# An antibody Fv against a Thermoprotei transcriptional regulator

The target was a transcriptional regulator from Thermoprotei, possibly a single domain of it: MGLVSSLSDKVAEVLSSKTRVKILKLLCEHGSLNISAIVRLTKLNHKVVKKGLQYLIEQGVIYEISLGRVKTYRLNPANPVARVIYELFTS

The starting Fv, with heavy (HC) and light (LC) chains each numbered sequentially, was: VH: QVQLQQPGAELVKPGASVKLSCKASGYTFTKYFMNWVKQRPGQGLEWIGNILERFDYTNYNERFKSKATLTVDTSSSTAYMQLSSLTSDDSAVYYCARLGIISPSYDYWGQGTLVTVSA VL: EIVMTQAAPSVPVTPGESVSISCRSSKSLSDSIVGSLLYWFLQRPGQSPQLLIYRVSNRASGVPDRFSGSGSGTAFTLRISRVEAEDVGVYYCLQLYSTRLTFGAGTKLELK

Here is the predicted structure of the unmutated complex.
Amino acid sequence: MGLVSSLSDKVAEVLSSKTRVKILKLLCEHGSLNISAIVRLTKLNHKVVKKGLQYLIEQGVIYEISLGRVKTYRLNPANPVARVIYELFTS
Amino acid sequence: QVQLQQPGAELVKPGASVKLSCKASGYTFTKYFMNWVKQRPGQGLEWIGNILERFDYTNYNERFKSKATLTVDTSSSTAYMQLSSLTSDDSAVYYCARLGIISPSYDYWGQGTLVTVSA
Amino acid sequence: EIVMTQAAPSVPVTPGESVSISCRSSKSLSDSIVGSLLYWFLQRPGQSPQLLIYRVSNRASGVPDRFSGSGSGTAFTLRISRVEAEDVGVYYCLQLYSTRLTFGAGTKLELK
């Protein structure tokens, strides 16, 4: 038996935080959002949301789009972790 | 109930282009991947690519990048695949399909469009 | 790209026999949470493909229990016990592990 695939373990790790789950559910529902919208809709403070977004970007689950000064965030369908999460939330 | 409606046949000339349609009903099609699959007569299934409108995402099989272009029209819930510079090798049945990765409840196929390329 | 190989292009069968259809992938499809992302489809003559087996061994709704799937890593088997006339058609494996989906070339089940 080899080691467990990082895909499965990564999904579990990504979903282990309530903050990250809230962010991901919003992005799955709305497509993309800027940080102000995410803060408003999650009712979490800005620093908590920023930390959650940073983690999700570092893991390749979401990516950032810059439009001038405005930054929006979007799920990354090219990442298999993101695709599994998307299917779970879009039933 | 989920349905994917495709026209039955298209007759086209070599060198022309054709735009194949797949009309979705019974679900919010912009939320799900739409896949396109080629099957030449008596041959196997070949994945062409998919599109997910919600995230402005399109992915292609490398062999089809210069042949196929995938688009959607959200107002009519219709996915499109344009095939360019048609040759006899493009004569095939083309399916649209909604495919899940975890749950089988997402798996739906159109009936396919037979494209015939002849002079 | 993950290449899916079905070595047998056809398998002749007599009704009541049991048969196995093989599929191999060029890379491991294993995952500990969701299993291997390997599907089996049946395409009957003149019809669209229909899902038989998802994630190696799970039967889709309405699929008889004489169909079973097994395998892991790079080697997968669809087994059909007590083949019936309605089982005739072409069987395809499909991997969904990659963002670029790939089918096997198909194995045709034919009555003798």

All structures and binding effects described here were inferred by computation rather than observed.

## CDR-H3 and CDR-L1 at the target helices

HC I102N was predicted to weaken binding relative to the template (the best design so far, here the starting Fv). In CDR-H3, Ile102 had packed against Val84 and Glu87 of the target's C-terminal helix. Asparagine kept the backbone hydrogen bond to Glu87 but lost the packing, suggesting that this site needed nonpolar surface.

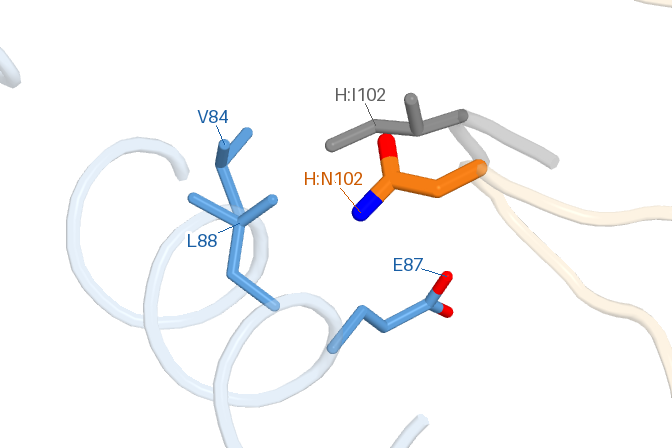
HC I102N near Val84, Glu87 and Leu88, with the old side chain gray, the new one orange and target residues blue. Each close-up shows one of several predicted models, with close polar atoms joined by dashes; the text goes by what most predictions agree on, which may be fewer bonds.

Predicted affinity after LC V34I stood above that of the template. Val34 in CDR-L1 had only grazed target Ser8, whereas isoleucine, one carbon larger, packed against Leu7, Ser8 and Val84. It probably filled a partly hydrophobic space between the two helices. This mutant became the template.

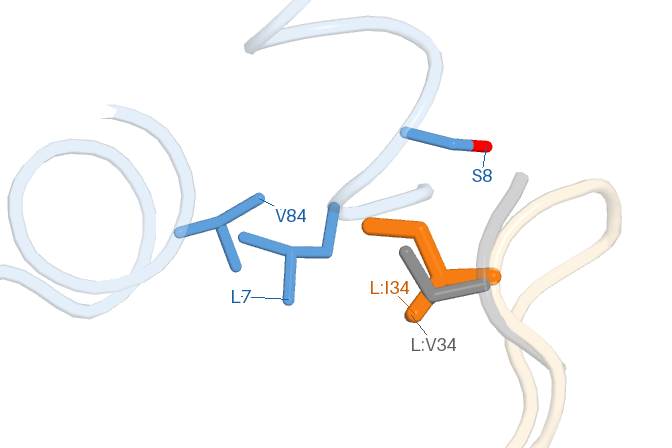
LC V34I with target Leu7, Ser8 and Val84.

## The light-chain loops and nearby heavy-chain sites

The mutant combining HC Y57S with LC D31Q, I33L and T99R was modelled to bind far worse. No reliable pose emerged. In the template, HC Tyr57 and LC Thr99 had rested on the target's Pro77–Ala78 loop, and LC Asp31 and Ile33 had hydrogen-bonded to Ser8. Lost aromatic packing or a positive charge near target Arg83 could have contributed, but the replacements could not be separated.

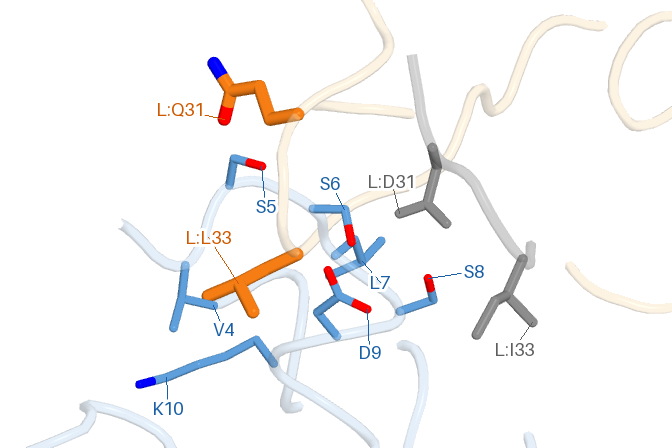
LC D31Q and I33L, laid onto the template's pose beside target residues Val4 to Lys10.

With LC Y97W and T99W in CDR-L3, the complex was expected to be less stable. Trp97 reached target Val4 and Leu7 but gave up a backbone hydrogen bond to Arg83. Trp99 bonded to the Pro77 backbone and left Ala78. HC Ser103 also lost its bond to Glu87, so the bulky rings may have disturbed the wider fit.

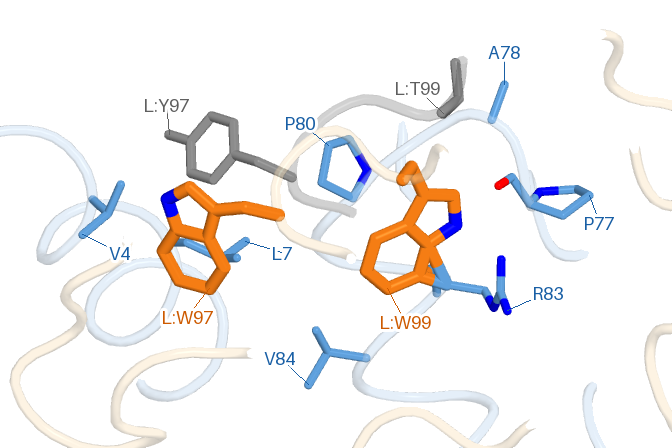
LC Y97W and T99W among target Val4, Leu7, Pro77, Ala78 and Arg83.

HC K31R in CDR-H1 left predicted binding about the same. Arginine kept the backbone hydrogen bond to target Tyr86 and exchanged packing on Thr90 for a salt bridge with Glu29. Exposed salt bridges often add little because water competes for both charges. The template retained lysine.

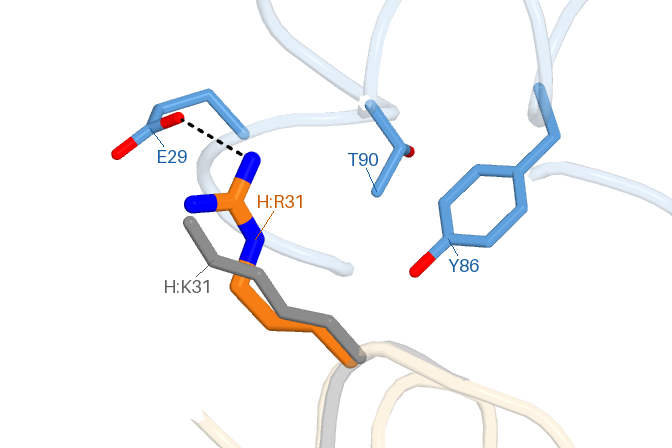
HC K31R with target Glu29, Tyr86 and Thr90.

## CDR-H2 and the surrounding loops

Computed affinity after HC R54A fell far below that of the template, and the model gave no dependable pose. Arg54 in CDR-H2 had hydrogen-bonded to the backbone of target Cys28 and Glu29 and packed on Gly31. Carbonyls at a helix end suit a long, positively charged donor, which alanine could not imitate.

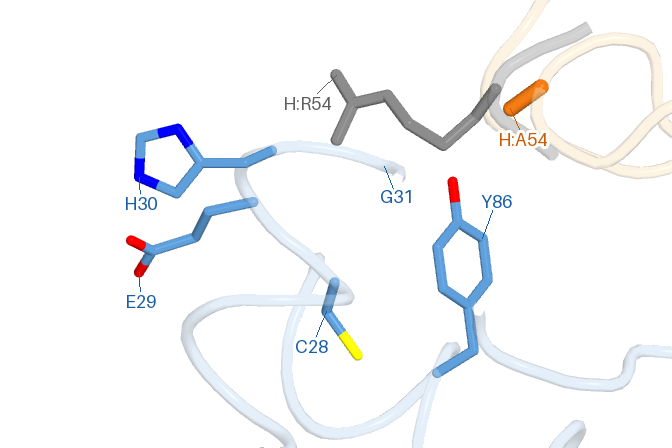
HC R54A near target Cys28, Glu29, Gly31 and Tyr86.

The HC F55Y and LC I34H mutant was predicted to bind about as well as the template. Tyr55 preserved the ring's packing on target Gly31, Arg74, Leu75, Pro77 and Tyr86, and added hydrogen bonds to the Leu27 and Gly31 backbone. His34 withdrew from Leu7 and Val84. A gain and a loss may have cancelled, and neither replacement was kept.

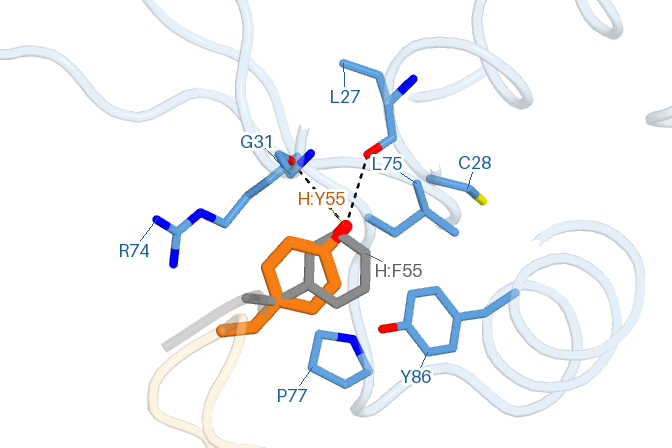
HC F55Y among target Leu27, Gly31, Arg74, Leu75, Pro77 and Tyr86.

Given HC Y32L and LC Y97Q, the modelled complex was less stable. Leu32 scarcely reached target Thr90, on which the tyrosine had packed, while Gln97 kept the backbone bond to Arg83. LC Asp31 also lost its hold on Ser8, so either ring may have helped to position its neighbours.

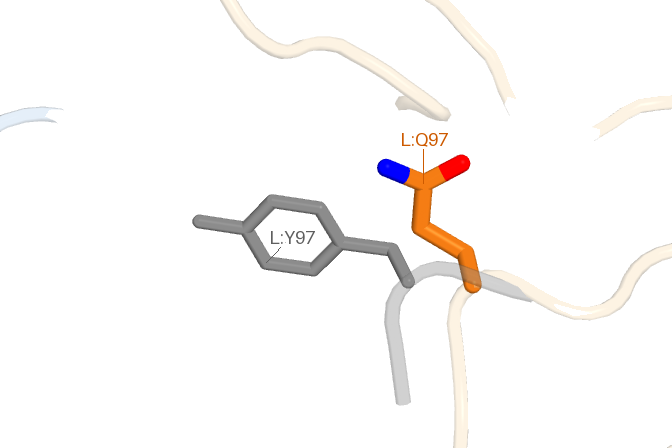
LC Y97Q, with no target residue close enough to be drawn.

HC F33Q with HC R54Q was predicted to make binding far worse. Gln54 reproduced arginine's contacts with target Cys28, Glu29 and Gly31. Gln33 lost only a faint touch on Pro77 and Arg83, and LC Ile34 slipped off Val84. These small changes did not explain so large a drop, although the missing charge or ring might have mattered.

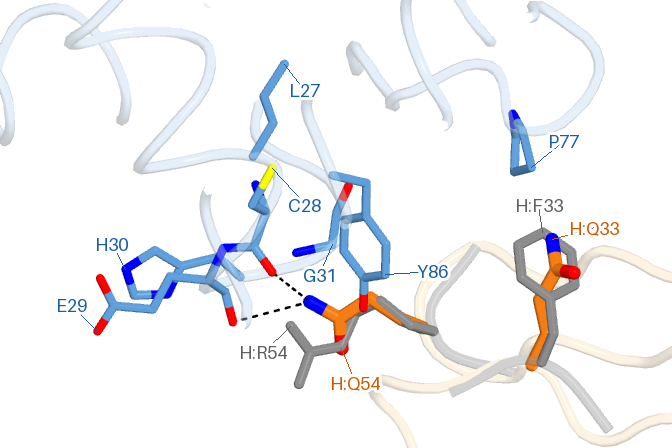
HC F33Q and R54Q near target Cys28, Glu29, Gly31, Pro77 and Tyr86.

Expected affinity after HC Y57F and LC T99V rose above that of the template. Each replacement removed a hydroxyl while preserving packing, Phe57 on target Pro77 and Ala78, and Val99 on Ala78 and Arg83. This nonpolar loop probably offered little in return for burying polar groups. LC Tyr97 also gained contact with Pro80. Both replacements entered the template.

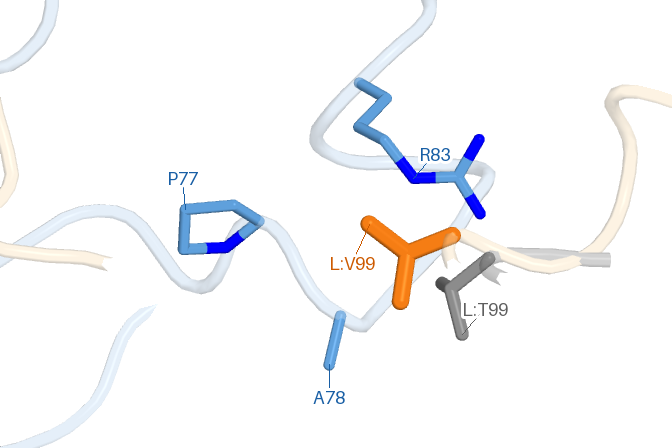
LC T99V with target Pro77, Ala78 and Arg83.

The HC F55D mutant was computed to bind far worse, with no trustworthy pose. Phe55 had lain among target Gly31, Arg74, Leu75, Pro77 and Tyr86. A short carboxylate presumably could neither fill this site nor shed its water cheaply, even with Arg74 nearby.

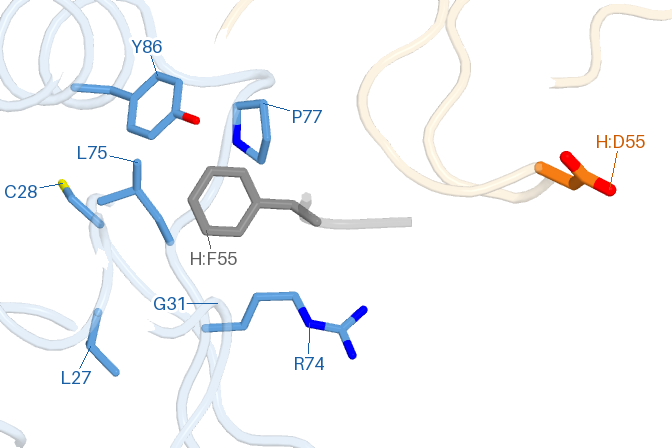
HC F55D, laid onto the template's pose among target Gly31, Arg74, Leu75, Pro77 and Tyr86.

## The C-terminal helix and its flanks

With HC L52W and I102R, the complex was expected to lose stability. Trp52 added target Tyr86 to leucine's contact with Pro77. Arg102 still packed on Glu87 and Leu88 but left Val84 and formed no salt bridge, while HC Ser103 lost its bond to Glu87. As with asparagine, polarity at HC 102 was a plausible cause, though the tryptophan could have shared responsibility.

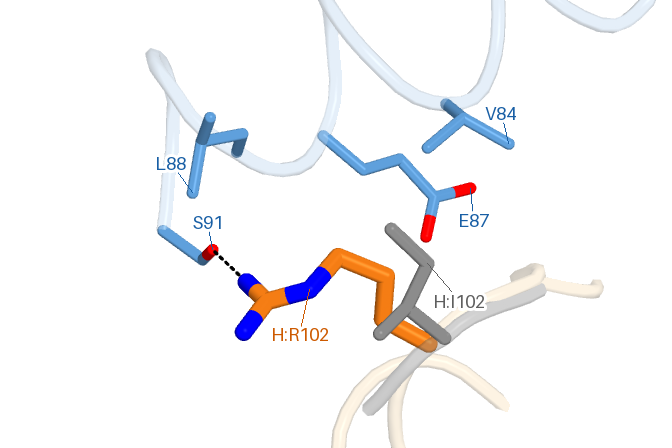
HC I102R beside target Val84, Glu87, Leu88 and Ser91.

HC I101L with LC Y97L was predicted to improve binding. HC Leu101 still packed on target Arg83 and Val84 and bonded to Glu87 through its backbone. LC Leu97 likewise kept tyrosine's contacts with Pro80 and Arg83. No contact was gained, so the improvement had no evident explanation. Both leucines were carried forward.

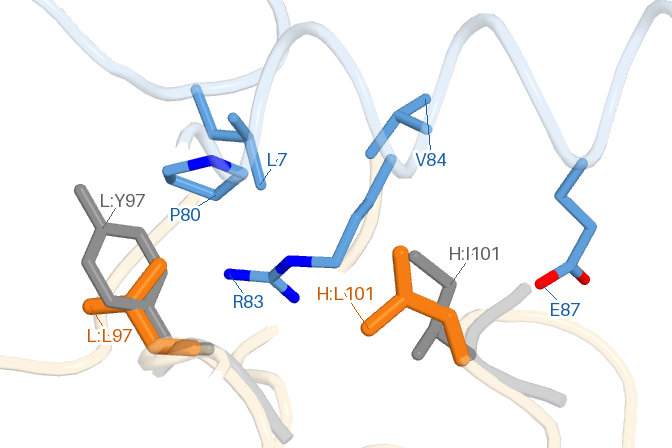
HC I101L and LC Y97L with target Leu7, Pro80, Arg83, Val84 and Glu87.

Modelled affinity after HC K31R and Y106L stood far below that of the template, and the pose became uncertain. Lys31 had contacted target Tyr86 and Thr90, and Tyr106 in CDR-H3 had packed against Glu87. Because K31R alone had been neutral on an earlier template, loss of the Tyr106 ring was the likelier cause.

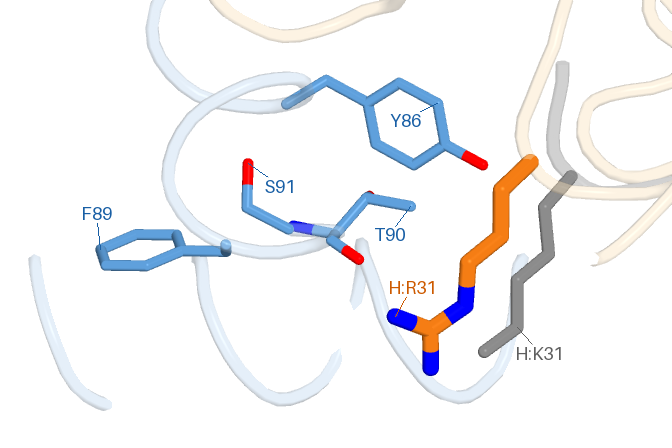
HC K31R, laid onto the template's pose near target Tyr86, Phe89, Thr90 and Ser91.

The mutant carrying HC L52F and I102L with LC S32N and I33F was predicted to bind better. HC Phe52 reached target Tyr86 as well as Pro77, and HC Leu102 traded Val84 for Leu88 while remaining nonpolar. LC Asn32 hydrogen-bonded to Ser8, which serine had hardly reached, and LC Phe33 maintained packing there. No single replacement could be credited, and all four joined the template.

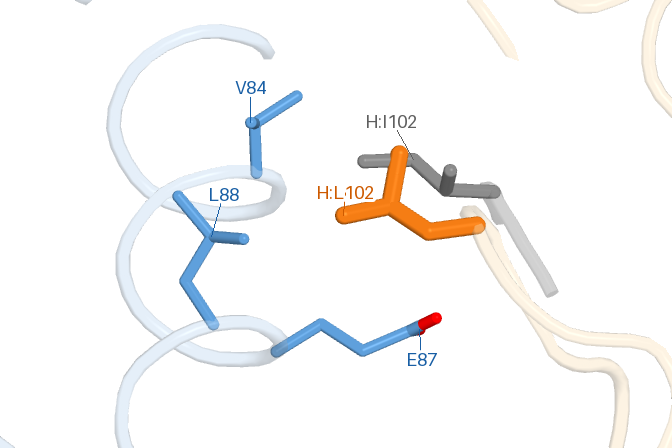
HC I102L with target Val84, Glu87 and Leu88.

## CDR-H1 and the light-chain contacts

Given HC Y32S and R54Y together with LC D31A and L37M, the computed complex was far less stable. HC Ser32 lost target Thr90, and HC Tyr54 shifted its hydrogen bonding from Cys28 to Gly31 while keeping Glu29. LC Ala31 could not supply aspartate's side-chain bonds around Ser6 and Ser8, although LC Met37 still packed on Leu7. The HC Asp56 salt bridge to Arg74 also vanished, so several losses probably accumulated.

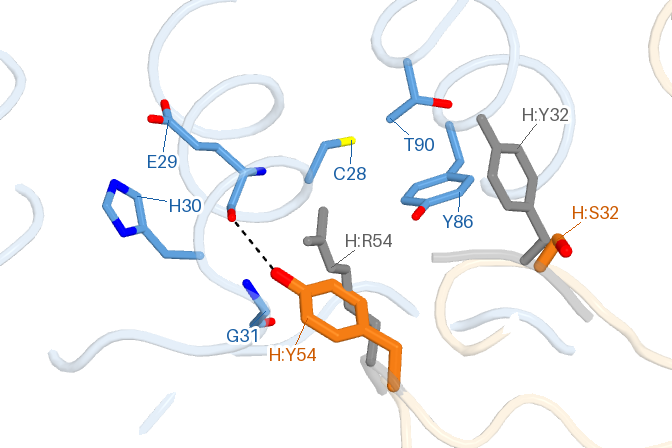
HC Y32S and R54Y near target Cys28, Glu29, Gly31, Tyr86 and Thr90.

HC K31F with LC S98Y was predicted to weaken binding greatly. Neither ring found new packing: Phe31 kept the backbone bond to target Tyr86, and Tyr98, like serine, only brushed Arg83. Nearby, HC Tyr32 left Thr90, HC Arg54 left Tyr86, and HC Asp56 lost Arg74. The added bulk may have displaced the heavy-chain loops.

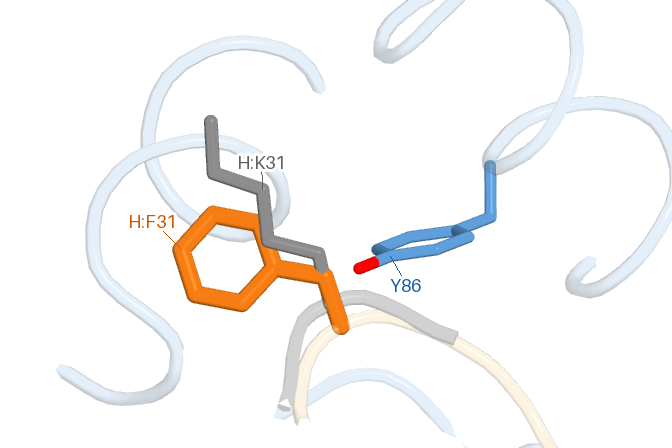
HC K31F beside target Tyr86.

## What the target asked of a binder

The best design carried HC L52F, Y57F, I101L and I102L, and LC S32N, I33F, V34I, Y97L and T99V. It had a confidently modelled interface and was predicted to bind far better than the starting Fv.

Its sequence was: VH: QVQLQQPGAELVKPGASVKLSCKASGYTFTKYFMNWVKQRPGQGLEWIGNIFERFDFTNYNERFKSKATLTVDTSSSTAYMQLSSLTSDDSAVYYCARLGLLSPSYDYWGQGTLVTVSA VL: EIVMTQAAPSVPVTPGESVSISCRSSKSLSDNFIGSLLYWFLQRPGQSPQLLIYRVSNRASGVPDRFSGSGSGTAFTLRISRVEAEDVGVYYCLQLLSVRLTFGAGTKLELK

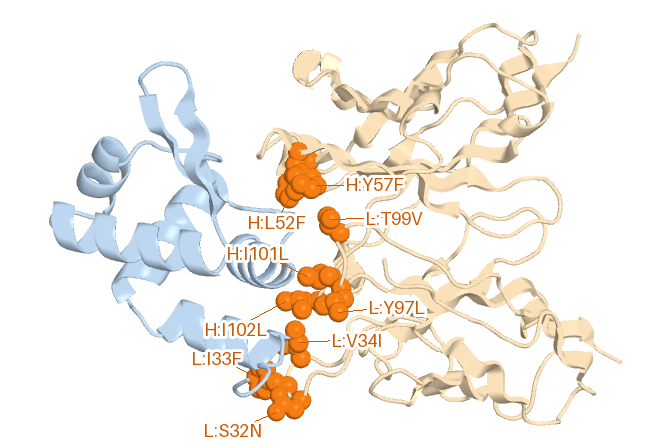
The final complex, with the target pale blue, the binder pale orange and side chains that differ from the start as orange spheres.

The predictions favored a long hydrogen-bond donor, preferably arginine, at HC 54 against the target's Cys28–Glu29 backbone, and an aromatic ring at HC 55 beside Leu75, Pro77 and Tyr86. Phenylalanines at HC 52 and 57 and valine at LC 99 covered the Pro77–Ala78 loop in the best design.

Along the target's C-terminal helix, the models favored aliphatic side chains at HC 101, HC 102 and LC 97, with backbone hydrogen bonds to Glu87 and Arg83, and probably a ring at HC 106. Around Leu7 and Ser8, they favored isoleucine at LC 34 beside polar partners such as LC Asp31 and Asn32.

The clearest replacements to avoid were those that truncated HC 54, put a small charged group at HC 55 or made HC 102 polar. Large rings in CDR-L3 or at HC 31, and loss of the rings at HC 32 and 33, were also disfavored, though only tested in combination.